Student: A glutamate stands out at this site, on a helix among several lysines. The target is a bacterial addiction module antitoxin: MTCYKVELKKSAEKSLLKLPKPVIAKVIDLLQGLVHEPRPSGCKKLTGSTNTYRIRTGDYRVVYSIFDDVLVIDVIKIGHRKEIYKY

The binder is a nanobody, numbered sequentially along its chain, starting as: QLQLVESGGGLVQAGGSLRLSCTASGRGLSMGWFRQGPGKEREFVARIYIKIDYAVYADSVKGRFTISRDNAKNTLYLQMNSLKSEDTAVYYCAATTGKYIGLTEGDYSWGKGTRVTVSS

This is the structural model for those sequences.
């Protein structure tokens, strides 16, 4: 069974500190799903990237990169869609 | 080098309580507890995402166990209440290294474990 390791960039870690508790729970659940399915239904590849995607939970977006060769997901940013729309 | 030292294990009667402690030489994004019962695979018990103070529990221990942390002492605790014979196991303190959030067992480094025996 393929399992990806999930890492947080500093920017994503900072984002988690600012989130409301119910949103933190939803984000953690979403990240748990990426461990076994890095490209779930509803994810979108960012224009101009080779391996960077965004996915949403409610009004919040999670931006992450997938490294299939080493089975790593690197979470770059988490935030409200109005604050990170360029992703 | 992350070093983890558990303590607080022992023999306790069913329905009793026990508090496990773990001191760590460093810190990751997450710390937690895993356990391995006789003849069983090691399983997740609880973890805490340190900076956001958010805890997740295995269904088998929800409502009975509480994970907590003393940041000043870099010490992780597991308060175990209403103990059952199936809680008998070696309990391992665990912590992530680097930037891993700790969503799977493979993300953790482990201590040597502390034995908990629950008699009926």
């Amino acid at each position: 069974m393929t399992c990806y390791k999930v890492e947080l960039k500093k920017s994503a870690e900072k984002s988690l500190l600012k989130l409301p508790k119910p949103v933190i729970a939803k984000v953690i659940d979403l990240l748990q799903g990426l461990v076994h399915e890095p490209r779930p239904s509803g994810c979108k590849k960012l224009t101009g990237s080779t391996n960077t995607y965004r996915i949403r939970t409610g009004d919040y977006r999670v931006v992450y990169s997938i490294f299939d060769d080493v089975l790593v997901i690197d979470v770059i940013k988490i935030g409200h869609r109005k604050e990170i729309y360029k992703y | 080098q992350l070093q983890l030292v558990e303590s607080g294990g022992g023999l306790v009667q069913a329905g009793g309580s026990l508090r496990l402690s773990c001191t760590a030489s460093g810190r990751g994004l997450s710390m937690g507890w895993f356990r391995q019962g006789p003849g069983k695979e090691r399983e997740f018990v609880a973890r805490i995402y340190i900076k956001i103070d958010y805890a997740v529990y295995a269904d088998s221990v929800k409502g009975r166990f509480t994970i907590s942390r003393d940041n000043a002492k870099n010490t992780l605790y597991l308060q175990m209440n209403s103990l059952k014979s199936e809680d008998t196991a070696v309990y391992y303190c665990a912590a992530t290294t680097g930037k891993y959030i700790g969503l799977t067992e493979g993300d953790y480094s482990w201590g040597k474990g502390t034995r908990v025996t629950v008699s009926s």

How are its mutants judged?

Tutor: Each is compared with the template, the best design so far. All structures and changes in binding are computed, not measured.

Student: What does L29->M do to the binder?

Tutor: The modelled interaction stays about the same. Methionine lies against target L8 and E13 just as leucine does, so either nonpolar side chain seems to serve. The template keeps leucine.

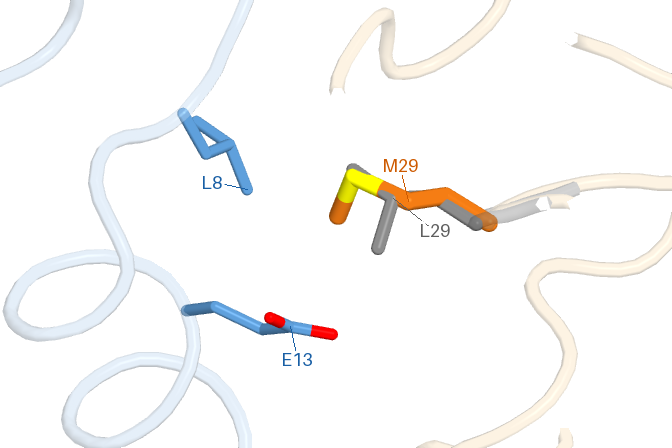
Binder L29->M, with the old side chain gray, the new one orange, and target L8 and E13 blue. Dashes in these pictures mark polar contacts in a single prediction; only those that persist from model to model count as bonds in the text.

Student: And K99->R?

Tutor: This is a far better predicted binder, and it becomes the template. Lysine touches target E7 and pairs backbones with L8, but sits near the like charge of K9. Arginine keeps the first two contacts and adds packing on target K10, another hydrogen bond to the L8 backbone and a salt bridge to E13, that helix glutamate. Its longer reach and extra donors probably outweigh losses elsewhere, including binder D107's salt bridge to target K5.

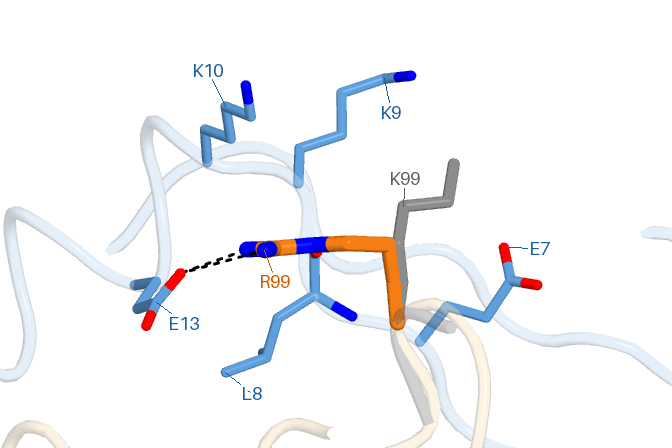
Binder K99->R beside target E7, L8, K9, K10 and E13.

Student: How does D107->N fare?

Tutor: It underperforms in silico. Both side chains only graze target K5, but the mutant loses binder G106's backbone hydrogen bond to that lysine and binder R99's contact with target E7. Removing a negative charge near K5 may loosen the loop.

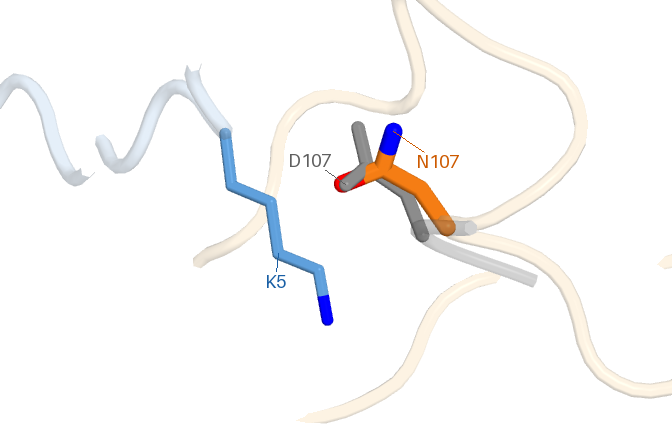
Binder D107->N near target K5.

Student: What about D53->S?

Tutor: Predicted binding is essentially unchanged, so aspartate stays. A backbone hydrogen bond to target K21 fades to a glancing contact, while binder I52 gains contact with target I24, perhaps in compensation.

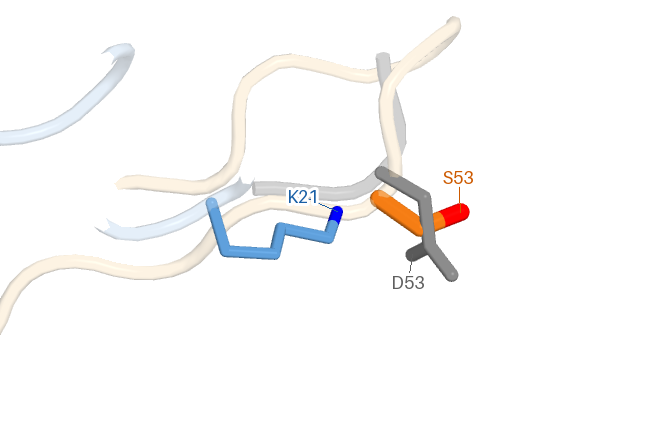
Binder D53->S near target K21.

Student: What happens with L103->Q?

Tutor: The mutant is far less likely to bind, by the model. Leucine nestles among target V6, L31, Q32 and V35, with a backbone hydrogen bond to Q32. With glutamine, no reliable pose emerges, plausibly because a polar amide suits this largely hydrophobic patch poorly.

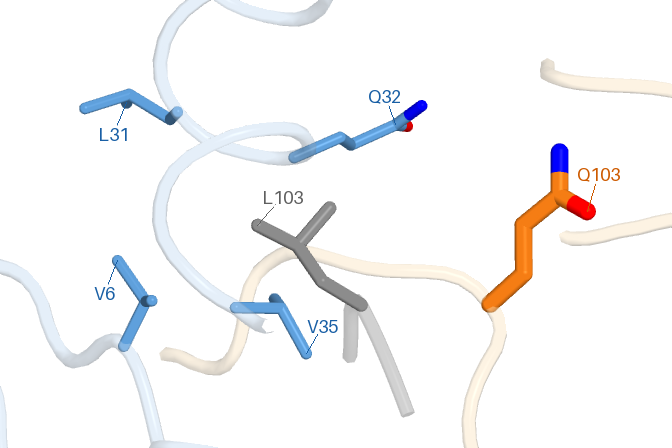
Binder L103->Q with target V6, L31, Q32 and V35.

Student: And D107->S?

Tutor: It outperforms the template in silico and replaces it. Serine, like aspartate, only brushes target K5. Elsewhere, binder I52 picks up target I24, and binder R99 leaves target E7. Since asparagine also removes the charge yet fares worse, smaller size may be what helps, though the contacts don't settle it.

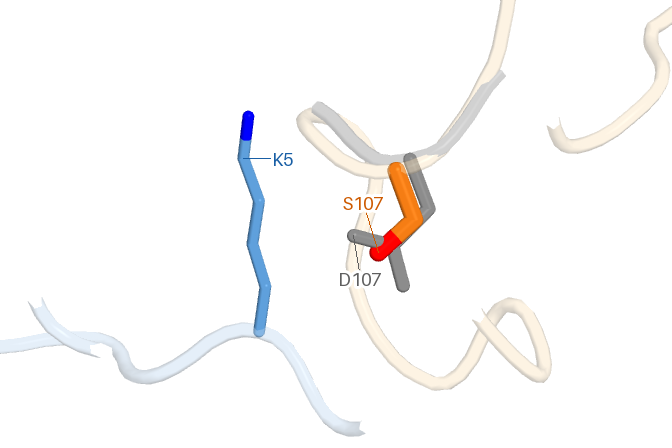
Binder D107->S near target K5.

Student: What comes of T104->N?

Tutor: The modelled interaction gets much weaker. Threonine rests on target C3 and V35, whereas asparagine keeps V35 and trades C3 for a hydrogen bond to the Y4 backbone. Binder L29, I52 and D53 each lose a contact too, although binder Y54 gains target I28. The new bond may come at the price of a shifted fit.

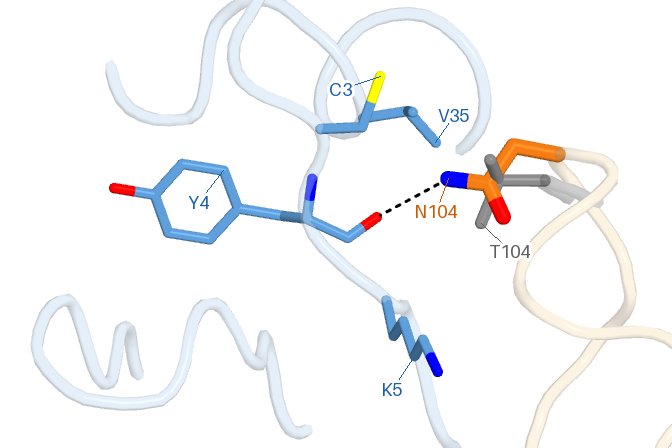
Binder T104->N with target C3, Y4, K5 and V35.

Student: What does R99->K do in this template?

Tutor: It gives a far poorer predicted binder. Lysine retains the backbone pairing with target L8 and touches E7, but gives up the E13 salt bridge, the K10 contact and the extra bond to L8. Positive charge alone seems insufficient.

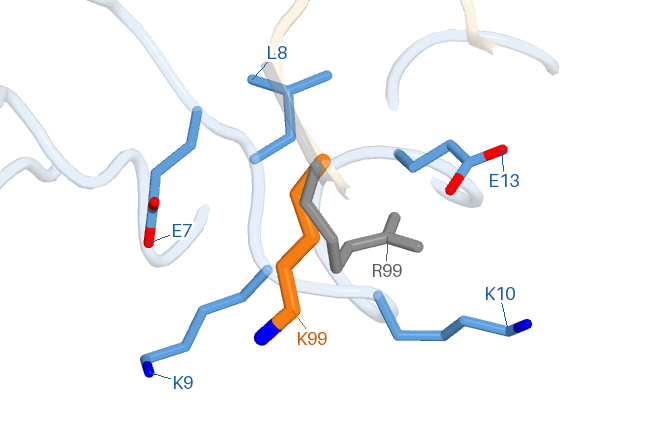
Binder R99->K beside target E7, L8, K9, K10 and E13.

Student: And R99->W?

Tutor: That is expected to be a much weaker binder, and it cannot be placed with confidence. Tryptophan cannot reproduce arginine's salt bridge to target E13, and its rigid rings may crowd the site.

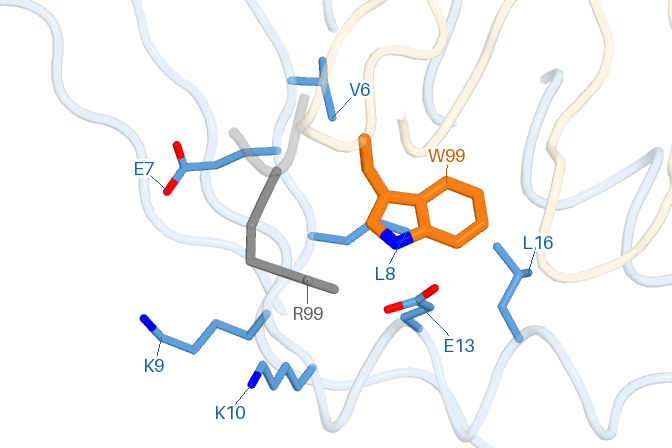
Binder R99->W laid onto the template's pose, with target residues including L8, K10 and E13.

Student: How about I52->T?

Tutor: The modelled interaction weakens. Isoleucine covers target L16, L17 and I24, while threonine reaches only the latter two, and binder D53 loses its backbone bond to target K21. A shorter, more polar side chain probably covers this nonpolar surface less well.

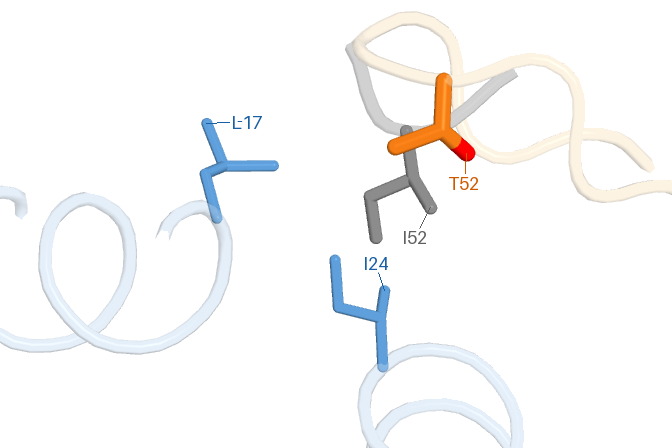
Binder I52->T, the old binder laid onto the new pose, with target L17 and I24.

Student: What follows from R99->E?

Tutor: By the model, binding becomes far less likely, with no trustworthy pose. Glutamate puts a negative charge where arginine pairs with target E13, so repulsion is a reasonable guess.

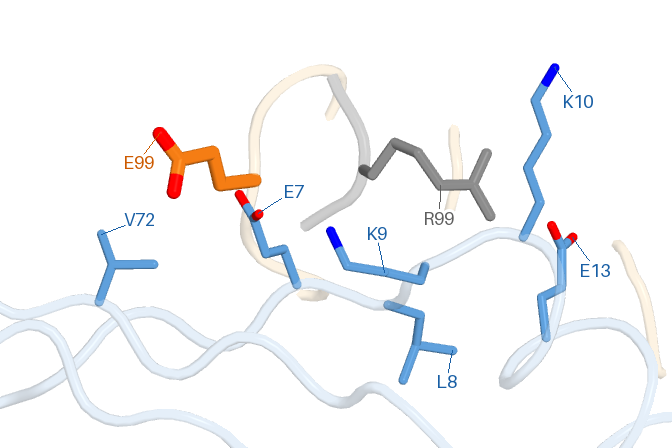
Binder R99->E laid onto the template's pose, with target residues including E7, K10 and E13.

Student: And Y108->A?

Tutor: This mutant is a better predicted binder and becomes the template. Neither residue touches the target steadily, so the effect is presumably indirect. Binder R47 gains packing on target Q32, and binder Y49 a hydrogen bond to target E13. Binder I52 exchanges target L16 and L17 for K21, to which binder D53 loses its bond. Removing the ring may let the nanobody settle differently.

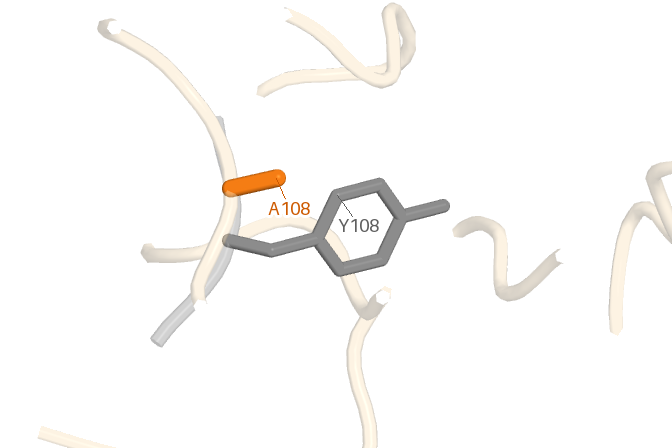
Binder Y108->A, with no target residue close enough to draw.

Student: How does I101->Q compare?

Tutor: It underperforms by a wide margin in silico. Isoleucine pairs backbones with target V6, makes a backbone hydrogen bond to Q32 and packs against V6, I28 and L31. The mutant has no dependable pose, which suggests that this hydrophobic cluster resists an amide.

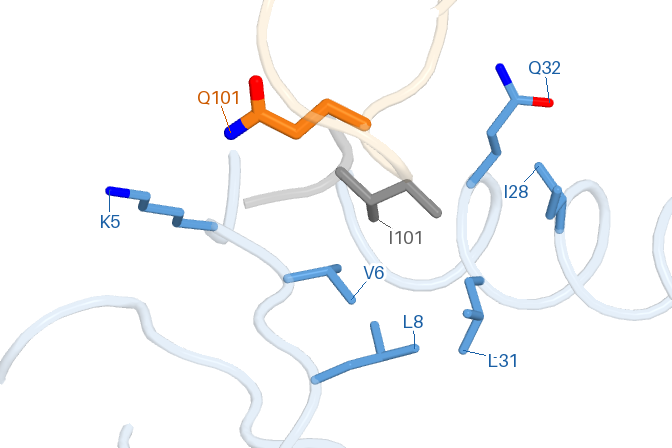
Binder I101->Q with target K5, V6, L8, I28, L31 and Q32.

Student: What about R99->N?

Tutor: The modelled interaction is much weaker. Only the backbone pairing with target L8 survives. Asparagine is probably too short to reach target K10 and E13, and it has no charge for a salt bridge.

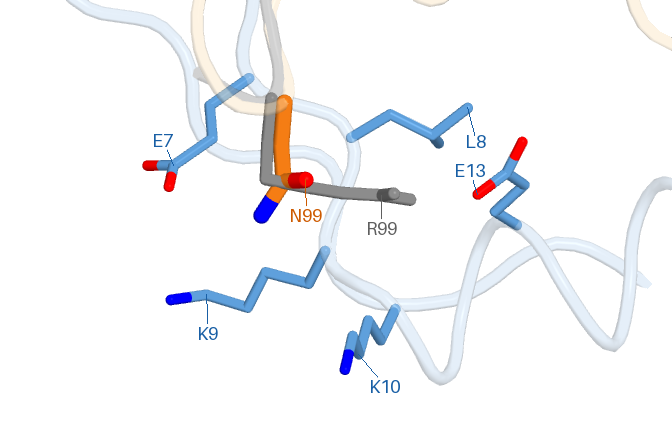
Binder R99->N beside target E7, L8, K9, K10 and E13.

Student: And I101->M?

Tutor: It is expected to be a weaker binder. Methionine preserves both backbone bonds and the packing on target V6 and L31, but swaps I28 for L8. Binder I52 shifts from target K21 to I28, and binder R99 and S107 each lose a contact. Isoleucine's branched shape seems to matter as well as its hydrophobicity.

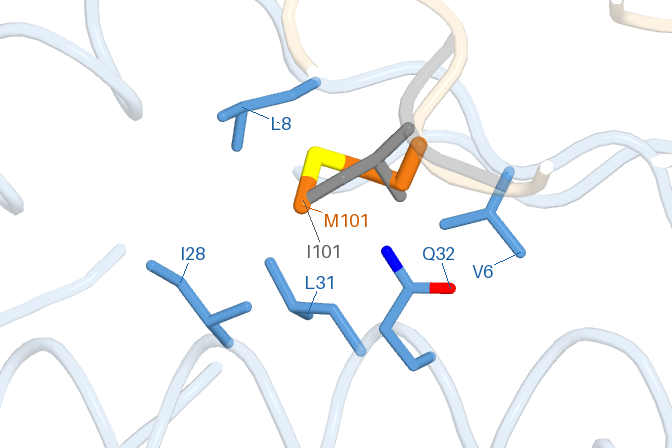
Binder I101->M with target V6, L8, I28, L31 and Q32.

Student: What does S107->W do?

Tutor: It makes a far poorer predicted binder. Serine now sits against target K5, whereas the tryptophan mutant finds no convincing placement. There is probably too little room, in keeping with serine's advantage over aspartate and asparagine.

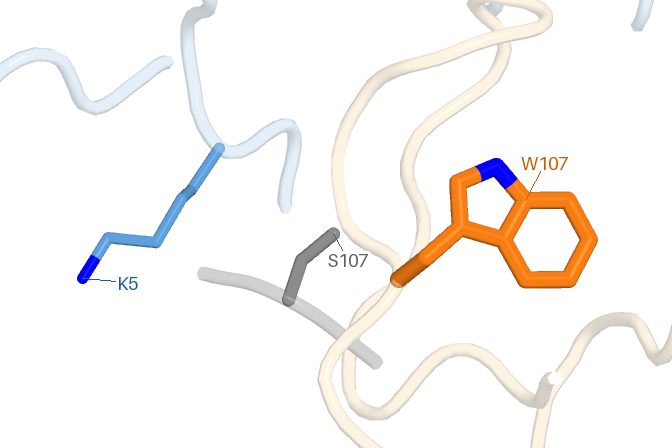
Binder S107->W laid onto the template's pose, near target K5.

Student: Which design ranks highest overall?

Tutor: The one carrying K99->R, D107->S and Y108->A. It is a far better predicted binder than the start, with a confidently modelled interface: QLQLVESGGGLVQAGGSLRLSCTASGRGLSMGWFRQGPGKEREFVARIYIKIDYAVYADSVKGRFTISRDNAKNTLYLQMNSLKSEDTAVYYCAATTGRYIGLTEGSASWGKGTRVTVSS

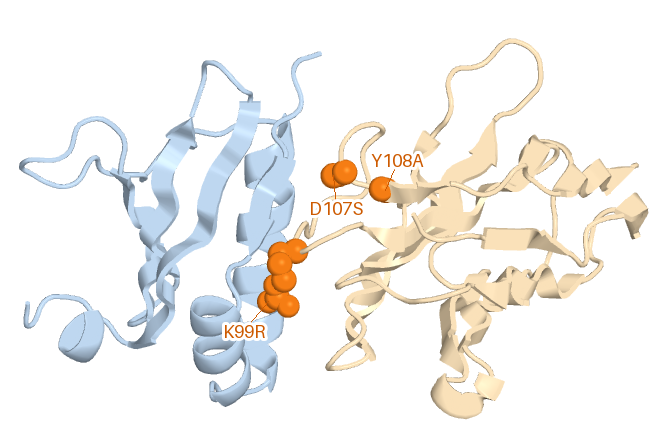
The final complex, with the target pale blue, the binder pale orange and side chains that differ from the start as orange spheres.

Student: So what does this target want from a binder?

Tutor: The predictions favor a loop that pairs its backbone with the target strand at V6 and L8, through binder positions 101 and 99. At 99 they prefer arginine, which also reaches target E13, far above lysine, asparagine, glutamate or tryptophan. At 101 they prefer isoleucine, against target V6, I28 and L31. Around this core, binder Y49 and K51 also engage target E13, binder R47 and Y54 meet target D29, and binder Y100 lies on target K5 and E7.

They also favor isoleucine at binder position 52, small residues at 107 and 108, and keeping L103 and T104, although those two show no steady contacts in the final pose. Positions 29 and 53 tolerate the mutations tried. By the model, the things to avoid are polar side chains at 52, 101 and 103, asparagine at 104, and bulk at 107.